The starting design is a nanobody that rests all three of its CDR loops on an XRE family transcriptional regulator from the Bacteroidota/Chlorobiota group. None of the binders here was made or tested, so every structure and binding effect is a prediction.

Target sequence: MSSDEYDIEIEKVGKHIKKLRVDAGYTSYATFANDNDIEPKQYWRLESGYDFRLSTLLRLLDIHNITLKEFVDGIEE

Starting nanobody: QVQLVESGGGVVQTGDSLMLSCTVSGHIFSRSMMGWFRQTPRKQREFVAAINRNGRYTIYGNSVKGRFTVSRDNAKNMVYLRMNSLKPEDTAVYFCAVIKGPGPIARLLERVDYWGQGTQVTVSS

The two are predicted to dock like this:
Amino acid sequence: MSSDEYDIEIEKVGKHIKKLRVDAGYTSYATFANDNDIEPKQYWRLESGYDFRLSTLLRLLDIHNITLKEFVDGIEE
Amino acid sequence: QVQLVESGGGVVQTGDSLMLSCTVSGHIFSRSMMGWFRQTPRKQREFVAAINRNGRYTIYGNSVKGRFTVSRDNAKNMVYLRMNSLKPEDTAVYFCAVIKGPGPIARLLERVDYWGQGTQVTVSS
């Protein structure tokens, strides 16, 4: 699969997205998605290591009230 | 060290529009999620609207969706609530607030760091 070299980084991004949701007090990804008018399956893909548009991430960061720099700085290596 | 001062409240008629303003002192405004809440006597404060630091994310309580618009001007350290199609049920004290971040709407009250003093809005029949 031609995307193996990015899968690890994409997975790290997805895990950090999940952490932001849990830290906001949402135990359910579907509840978070519904509260923010995001299709729940589409949102689940963001947390689950699927690739997505940068603009999709930026909108999610707006929901969490953080900058892209803050998001990247928070990713565990 | 952080003060929030609401203004623009008053007595209006059903169907009127009104704009509330909130001036935020202190250095935290440009990075803060801001919100509006309202309270009637003998009731818990109700979430009205919130807006993120850059203004691109807004969220509204169900009872005001489509009628109210939250906005902000970071150069002036101000947040606004434009209220259209006002109803007697909108009569309340309106509070500006600094919110920690997103959360379930039912629990957003628990995520407020700072409150303003409030401004009265009264909508006559």
């Amino acid at each position: 699969m031609s995307s193996d070299e990015y899968d690890i980084e994409i997975e790290k991004v997805g895990k950090h997205i999940k952490k932001l949701r849990v830290d906001a007090g949402y135990t359910s990804y579907a509840t978070f998605a519904n509260d923010n008018d995001i299709e729940p399956k589409q949102y689940w893909r963001l947390e689950s290591g699927y690739d997505f548009r940068l603009s999709t991430l930026l909108r999610l960061l707006d929901i969490h009230n953080i900058t892209l720099k803050e998001f990247v700085d928070g990713i565990e290596e | 060290q952080v003060q929030l001062v609401e203004s623009g409240g008053g007595v209006v008629q059903t169907g009127d529009s009104l704009m509330l303003s909130c001036t935020v002192s202190g250095h935290i405004f440009s990075r803060s999620m801001m919100g509006w809440f309202r309270q009637t006597p003998r009731k818990q404060r109700e979430f009205v609207a919130a807006i993120n630091r850059n203004g691109r994310y807004t969220i509204y309580g169900n009872s005001v969706k489509g009628r109210f618009t939250v906005s902000r001007d970071n150069a002036k350290n101000m947040v606004y609530l434009r209220m259209n199609s006002l109803k007697p049920e909108d009569t309340a004290v309106y509070f500006c607030a600094v919110i920690k971040g997103p959360g379930p709407i039912a629990r957003l009250l628990e995520r407020v760091d700072y409150w303003g003093q409030g401004t009265q809005v009264t909508v006559s029949s």

Numbering runs sequentially along each chain, not by an antibody scheme. In CDR1, R31 makes a backbone hydrogen bond to target N65, and M33 rests against the same residue. In CDR2, N52, N54 and R56 gather around target D62, R53 touches target N65 and forms a salt bridge with E70, and Y57 reaches target N36, D62 and I63. In CDR3, P102 lies against target I63 and H64, G103 hydrogen-bonds to target Y26, and P104 covers target G25 and Y26.

Each trial makes replacements in the template, the best design so far, and is compared with it.

## Trial 1: positions 54 and 57

N54Y+Y57A scores below the template. Binder N54 gives up its hydrogen bond to target D62 for a tyrosine that only grazes D62 and T67. Alanine at 57 still touches target D62 and I63 but cannot hydrogen-bond to N36. Elsewhere, binder I105 meets target D35 while M33 leaves target N65. The lost hydrogen bonds may be the cost, though the two replacements cannot be judged separately.

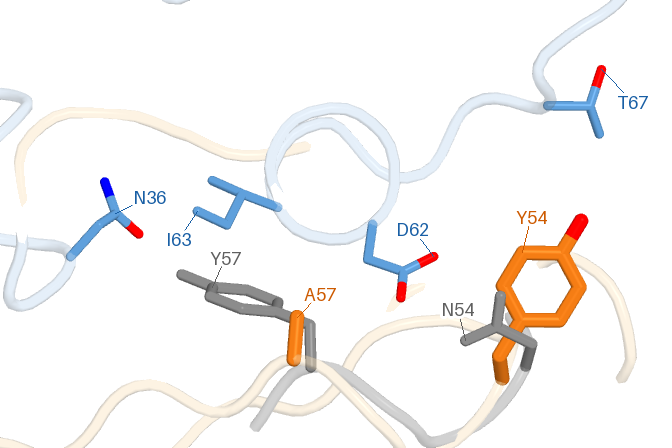
N54Y+Y57A near target N36, D62, I63 and T67, with old side chains gray, new ones orange and target residues blue. Each close-up shows one of several predicted models, with close polar atoms joined by dashes; the discussion ignores those that don't recur across predictions.

## Trial 2: position 52

With N52K, the modelled interaction gets much weaker. In the template, this asparagine hydrogen-bonds to the backbone of target D62 and fits against D62 and N65. The lysine variant has no reliable pose. A positive charge might seem suited to an aspartate, but this spot probably needs a short polar side chain.

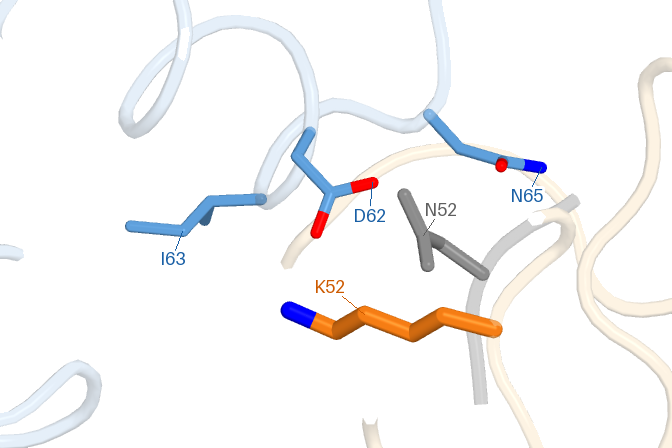
N52K beside target D62, I63 and N65.

## Trial 3: position 56

R56S is far inferior by the score. The arginine lies along target D62 and forms a salt bridge with it, whereas the serine variant cannot be placed with confidence. Serine has neither the charge nor the reach, which suggests that this ion pair helps anchor CDR2.

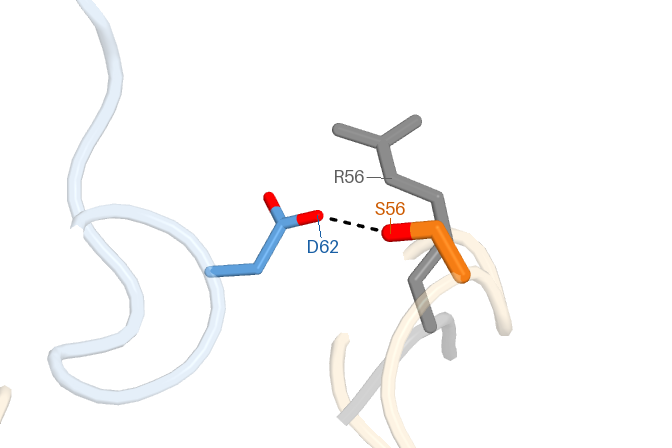
R56S beside target D62.

## Trial 4: position 107

The modelled interface improves with R107I, which becomes the template. The position itself does little: arginine brushes target G25, and isoleucine brushes A24 and G25. However, binder R111 now rests on target A24 and hydrogen-bonds to its backbone. Meanwhile, M33 loses its packing on target N65, N52 its packing on D62, and G103 its hydrogen bond to Y26. The benefit may be indirect, with CDR3 settling in a way that brings R111 into play.

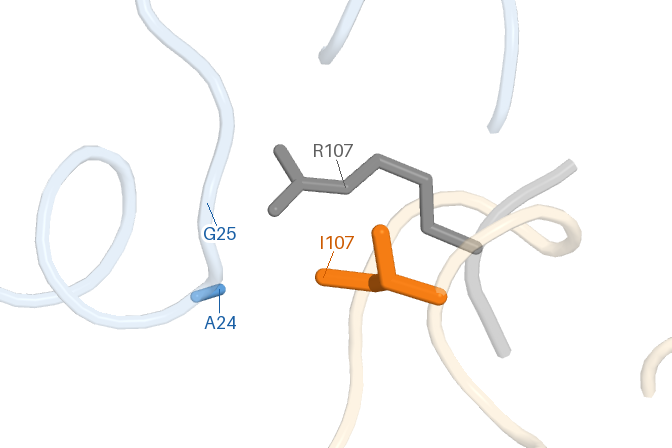
R107I near target A24 and G25.

## Trial 5: position 33

M33Y is predicted to bind more weakly. Where methionine only skims target N65, tyrosine packs against it and hydrogen-bonds to the backbone of target I63. Binder N52 also regains its packing on target D62. These gains do not explain the outcome, a reminder that added contacts need not make a better design.

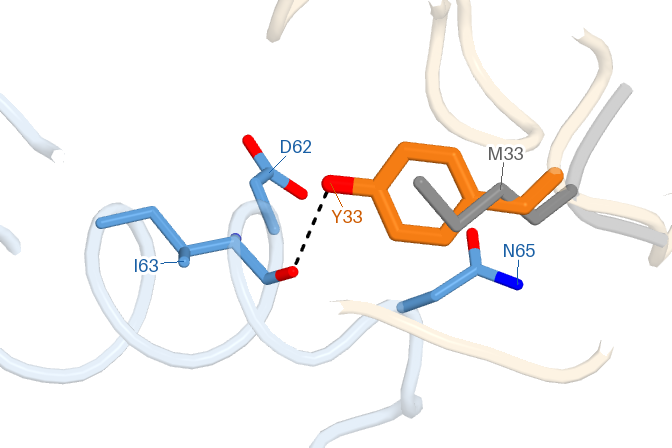
M33Y among target D62, I63 and N65.

## Trial 6: position 102

P102Y scores above the template and is carried forward. Proline touches only target I63 and H64. Tyrosine keeps both, extends to target A24, Y26 and F32, and hydrogen-bonds to Y26 and N36. The chemistry appears well matched, since the ring can cover a largely hydrophobic, aromatic patch while the hydroxyl offers a partner to polar groups.

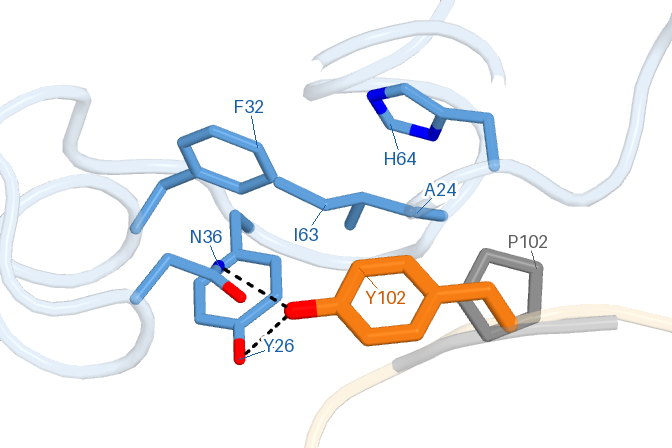
P102Y among target A24, Y26, F32, N36, I63 and H64.

## Trial 7: position 102

Y102N makes the modelled interface deteriorate sharply. No dependable pose remains to replace the tyrosine's broad contact with the patch around target Y26, F32 and I63. Asparagine can form hydrogen bonds but offers little nonpolar surface, so polarity alone seems a poor fit here.

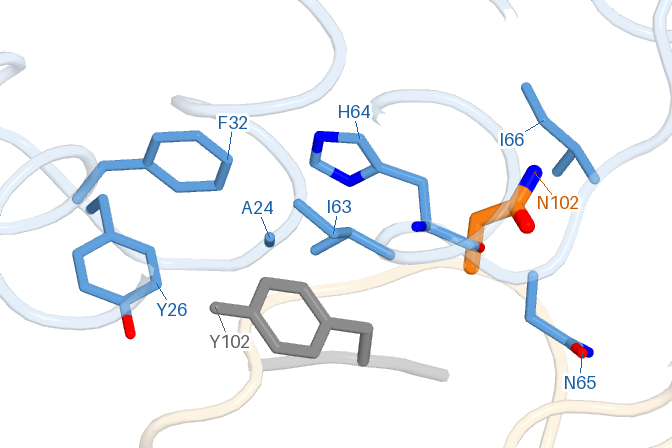
Y102N, overlaid on the template's pose, with target A24, Y26, F32, I63, H64, N65 and I66.

## Trial 8: positions 53 and 57

R53Y+Y57S is predicted to bind more tightly, and both replacements enter the template. Tyrosine at 53 keeps the backbone hydrogen bond to target N65 and lies against N65 and T67. The arginine's additional hydrogen bond to N65 goes, as does its salt bridge to target E70, but binder R31 now pairs with E70. Serine at 57 touches only target D62, giving up N36 and I63. Gaining a ring against the target loop while keeping E70 paired is a plausible advantage, but neither replacement can take the credit alone.

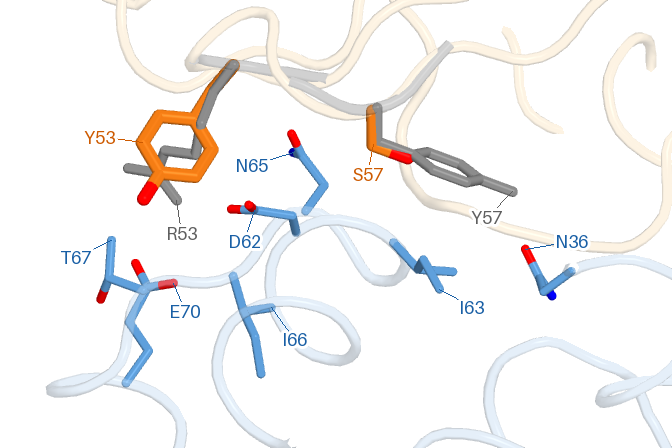
R53Y+Y57S with target N36, D62, I63, N65, T67 and E70.

## Trial 9: positions 33 and 53

M33Y+Y53N scores far below the template. Binder M33 and Y53 both rest on target N65 in the template, and with both replaced the model finds no convincing placement. M33Y is already unfavorable by itself in trial 5, and removing the ring at 53 may compound the damage.

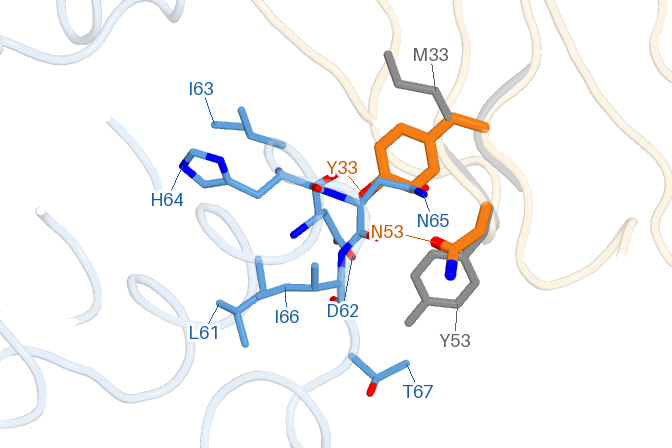
M33Y+Y53N, overlaid on the template's pose, along target residues L61 to T67.

## Trial 10: position 53

The modelled interaction gets weaker with Y53S. Serine retains the backbone hydrogen bond to target N65 and adds another to that residue, but the ring's packing on N65 and T67 disappears. Binder M33 also slips off N65. Covering this loop is apparently worth more than an extra polar contact.

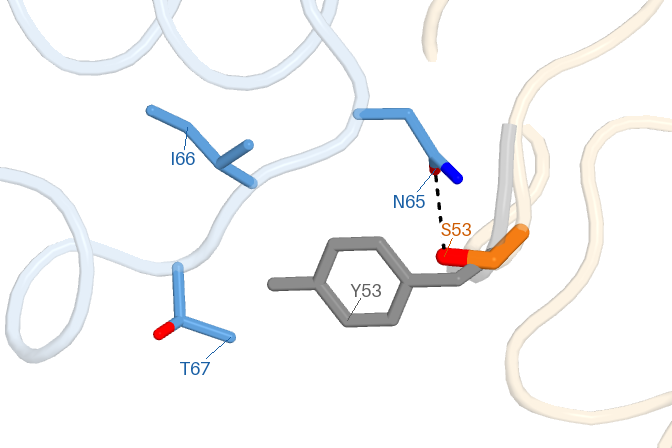
Y53S beside target N65, I66 and T67.

## Trial 11: positions 31 and 32

R31H+S32T is predicted to bind much more weakly. Histidine at 31 loses both the backbone hydrogen bond to target N65 and the salt bridge to E70, leaving only a glancing contact with N65. Position 32 hardly touches N65 as either serine or threonine. The pose shifts, and binder Y102 loses target A24. Losing arginine's charge and length is a likely cause, though the threonine may contribute.

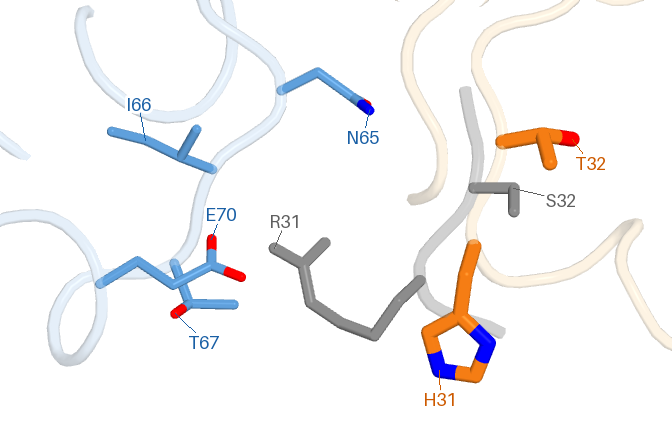
R31H+S32T near target N65, I66, T67 and E70.

## Trial 12: positions 53 and 102

Y53R+Y102P, which restores two starting residues, is far inferior by the score. R53 recovers its salt bridge to target E70, but binder R31 loses its own, and M33 leaves target N65. Proline at 102 touches only target H64, abandoning the rest of the tyrosine's patch. This agrees with the gain in trial 6, although both reversions may contribute.

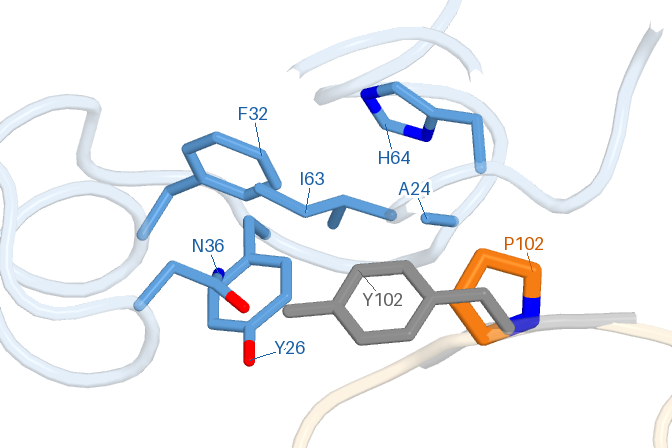
The Y102P replacement with target A24, Y26, F32, N36, I63 and H64.

## Trial 13: position 56

On the present template, R56S makes the modelled interaction much weaker. This time a pose survives, with serine touching target D62 and hydrogen-bonding to it. The salt bridge is gone, however, and binder S57 and M33 lose their packing on target D62 and N65, respectively. Together with trial 3, this suggests that a neutral hydrogen bond cannot stand in for the arginine.

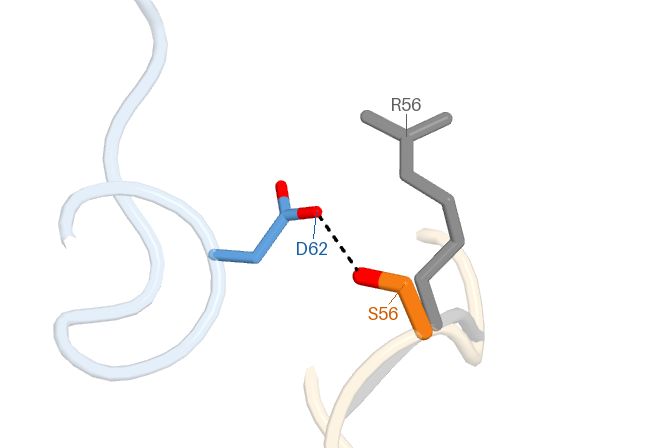
R56S next to target D62.

## Trial 14: position 111

The modelled interface deteriorates greatly with R111S. Arginine lies against target A24 and hydrogen-bonds to its backbone, while serine makes no lasting contact with the target. Binder Y102 loses A24 as well. The long side chain seems to secure this edge of the site, which supports the reading of trial 4.

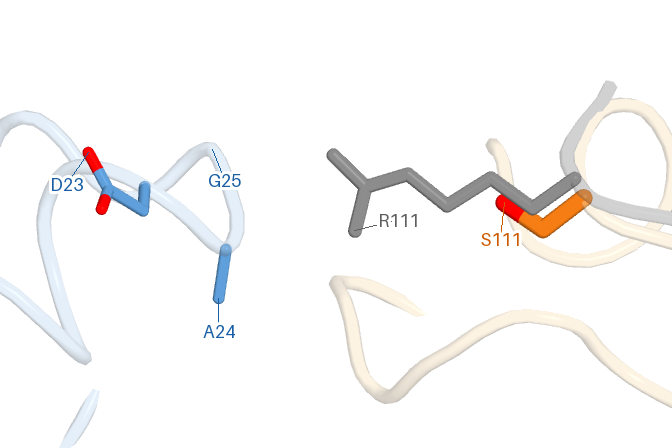
R111S near target D23, A24 and G25.

## Trial 15: positions 102 and 104

Y102F+P104R scores far below the template. The variant has no trustworthy pose. Phenylalanine keeps the ring at 102 but lacks the hydroxyl available for hydrogen bonds to target Y26 and N36. Arginine puts a long, charged chain where a compact, rigid proline sits on target G25 and Y26. Either could be responsible, so this does not establish that the hydroxyl is essential.

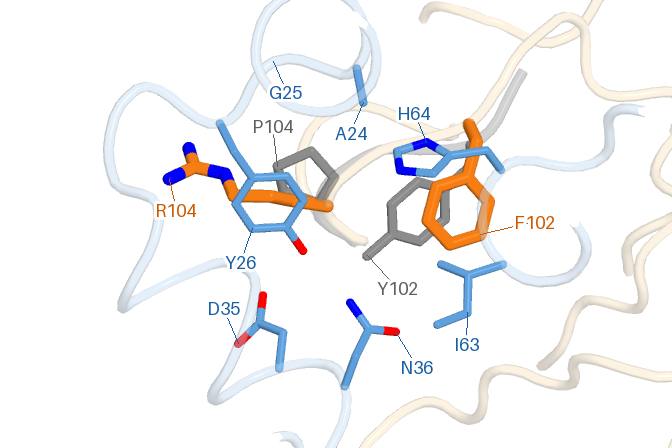
Y102F+P104R, overlaid on the template's pose, with target A24, G25, Y26, D35, N36, I63 and H64.

## Trial 16: position 103

G103F is inferior by the score. Glycine makes only light contact with target A24 and Y26, and phenylalanine packs against A24. Its neighbors pay for this: binder Y102 loses target A24, P104 loses G25, and R111 loses its hydrogen bond to the A24 backbone. The bulky ring probably crowds out more useful contacts.

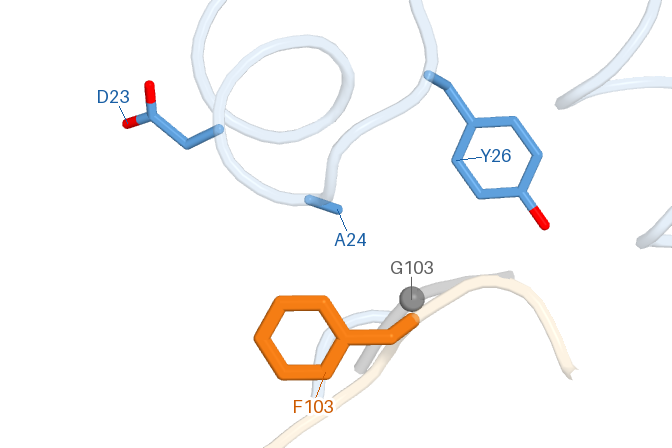
G103F near target D23, A24 and Y26.

## Trial 17: positions 56 and 102

R56E+Y102T is predicted to bind far more weakly. The model cannot settle on a pose. Glutamate would put a negative charge beside target D62 in place of the salt bridge, and threonine is too small to span the tyrosine's patch. Both are plausible liabilities, and their shares cannot be separated.

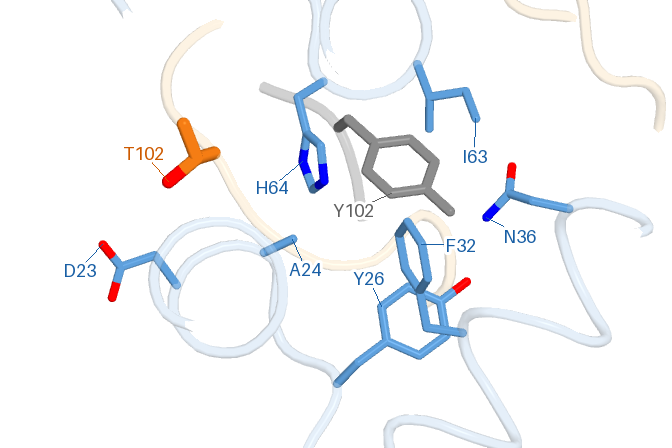
The Y102T replacement, overlaid on the template's pose, with target D23, A24, Y26, F32, N36, I63 and H64.

## The resulting design

The best design is the template from trial 8, carrying R53Y+Y57S+Y102's parent replacement P102Y together with R107I. It scores far above the starting nanobody, and its interface is predicted with confidence.

Final sequence: QVQLVESGGGVVQTGDSLMLSCTVSGHIFSRSMMGWFRQTPRKQREFVAAINYNGRSTIYGNSVKGRFTVSRDNAKNMVYLRMNSLKPEDTAVYFCAVIKGYGPIAILLERVDYWGQGTQVTVSS

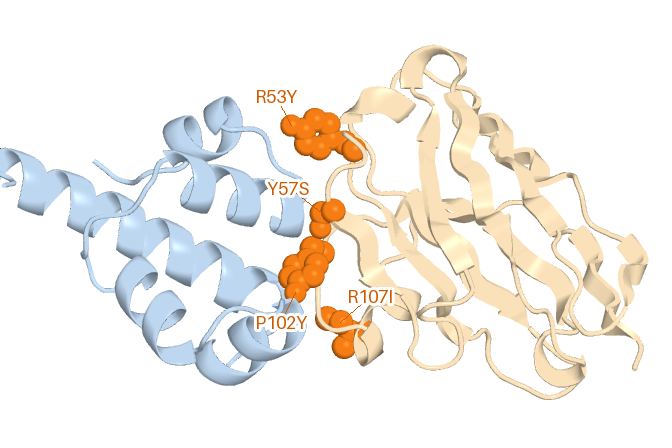
The whole final complex, with the target pale blue, the binder pale orange and side chains that differ from the start as orange spheres.

## What this target wants

In CDR3, the predictions favor tyrosine at 102, covering target A24, Y26, F32, I63 and H64 and hydrogen-bonding to Y26 and N36. Around it they favor a small glycine at 103, an arginine at 111 that reaches the target A24 backbone, and isoleucine over arginine at 107. P104 stays on target G25 and Y26, though it is never replaced alone.

Around target D62, they favor a positive arginine at 56 and a short, polar asparagine at 52, with N54 and S57 retained on less direct evidence. Along target N65, T67 and E70, the preferred arrangement is an aromatic ring at 53, methionine at 33, and arginine at 31 to supply the salt bridge.

The predictions argue against shortening the side chains at 53, 56, 102 and 111, and against lysine at 52, tyrosine at 33 or phenylalanine at 103. A new contact is worth judging by what happens to the contacts around it.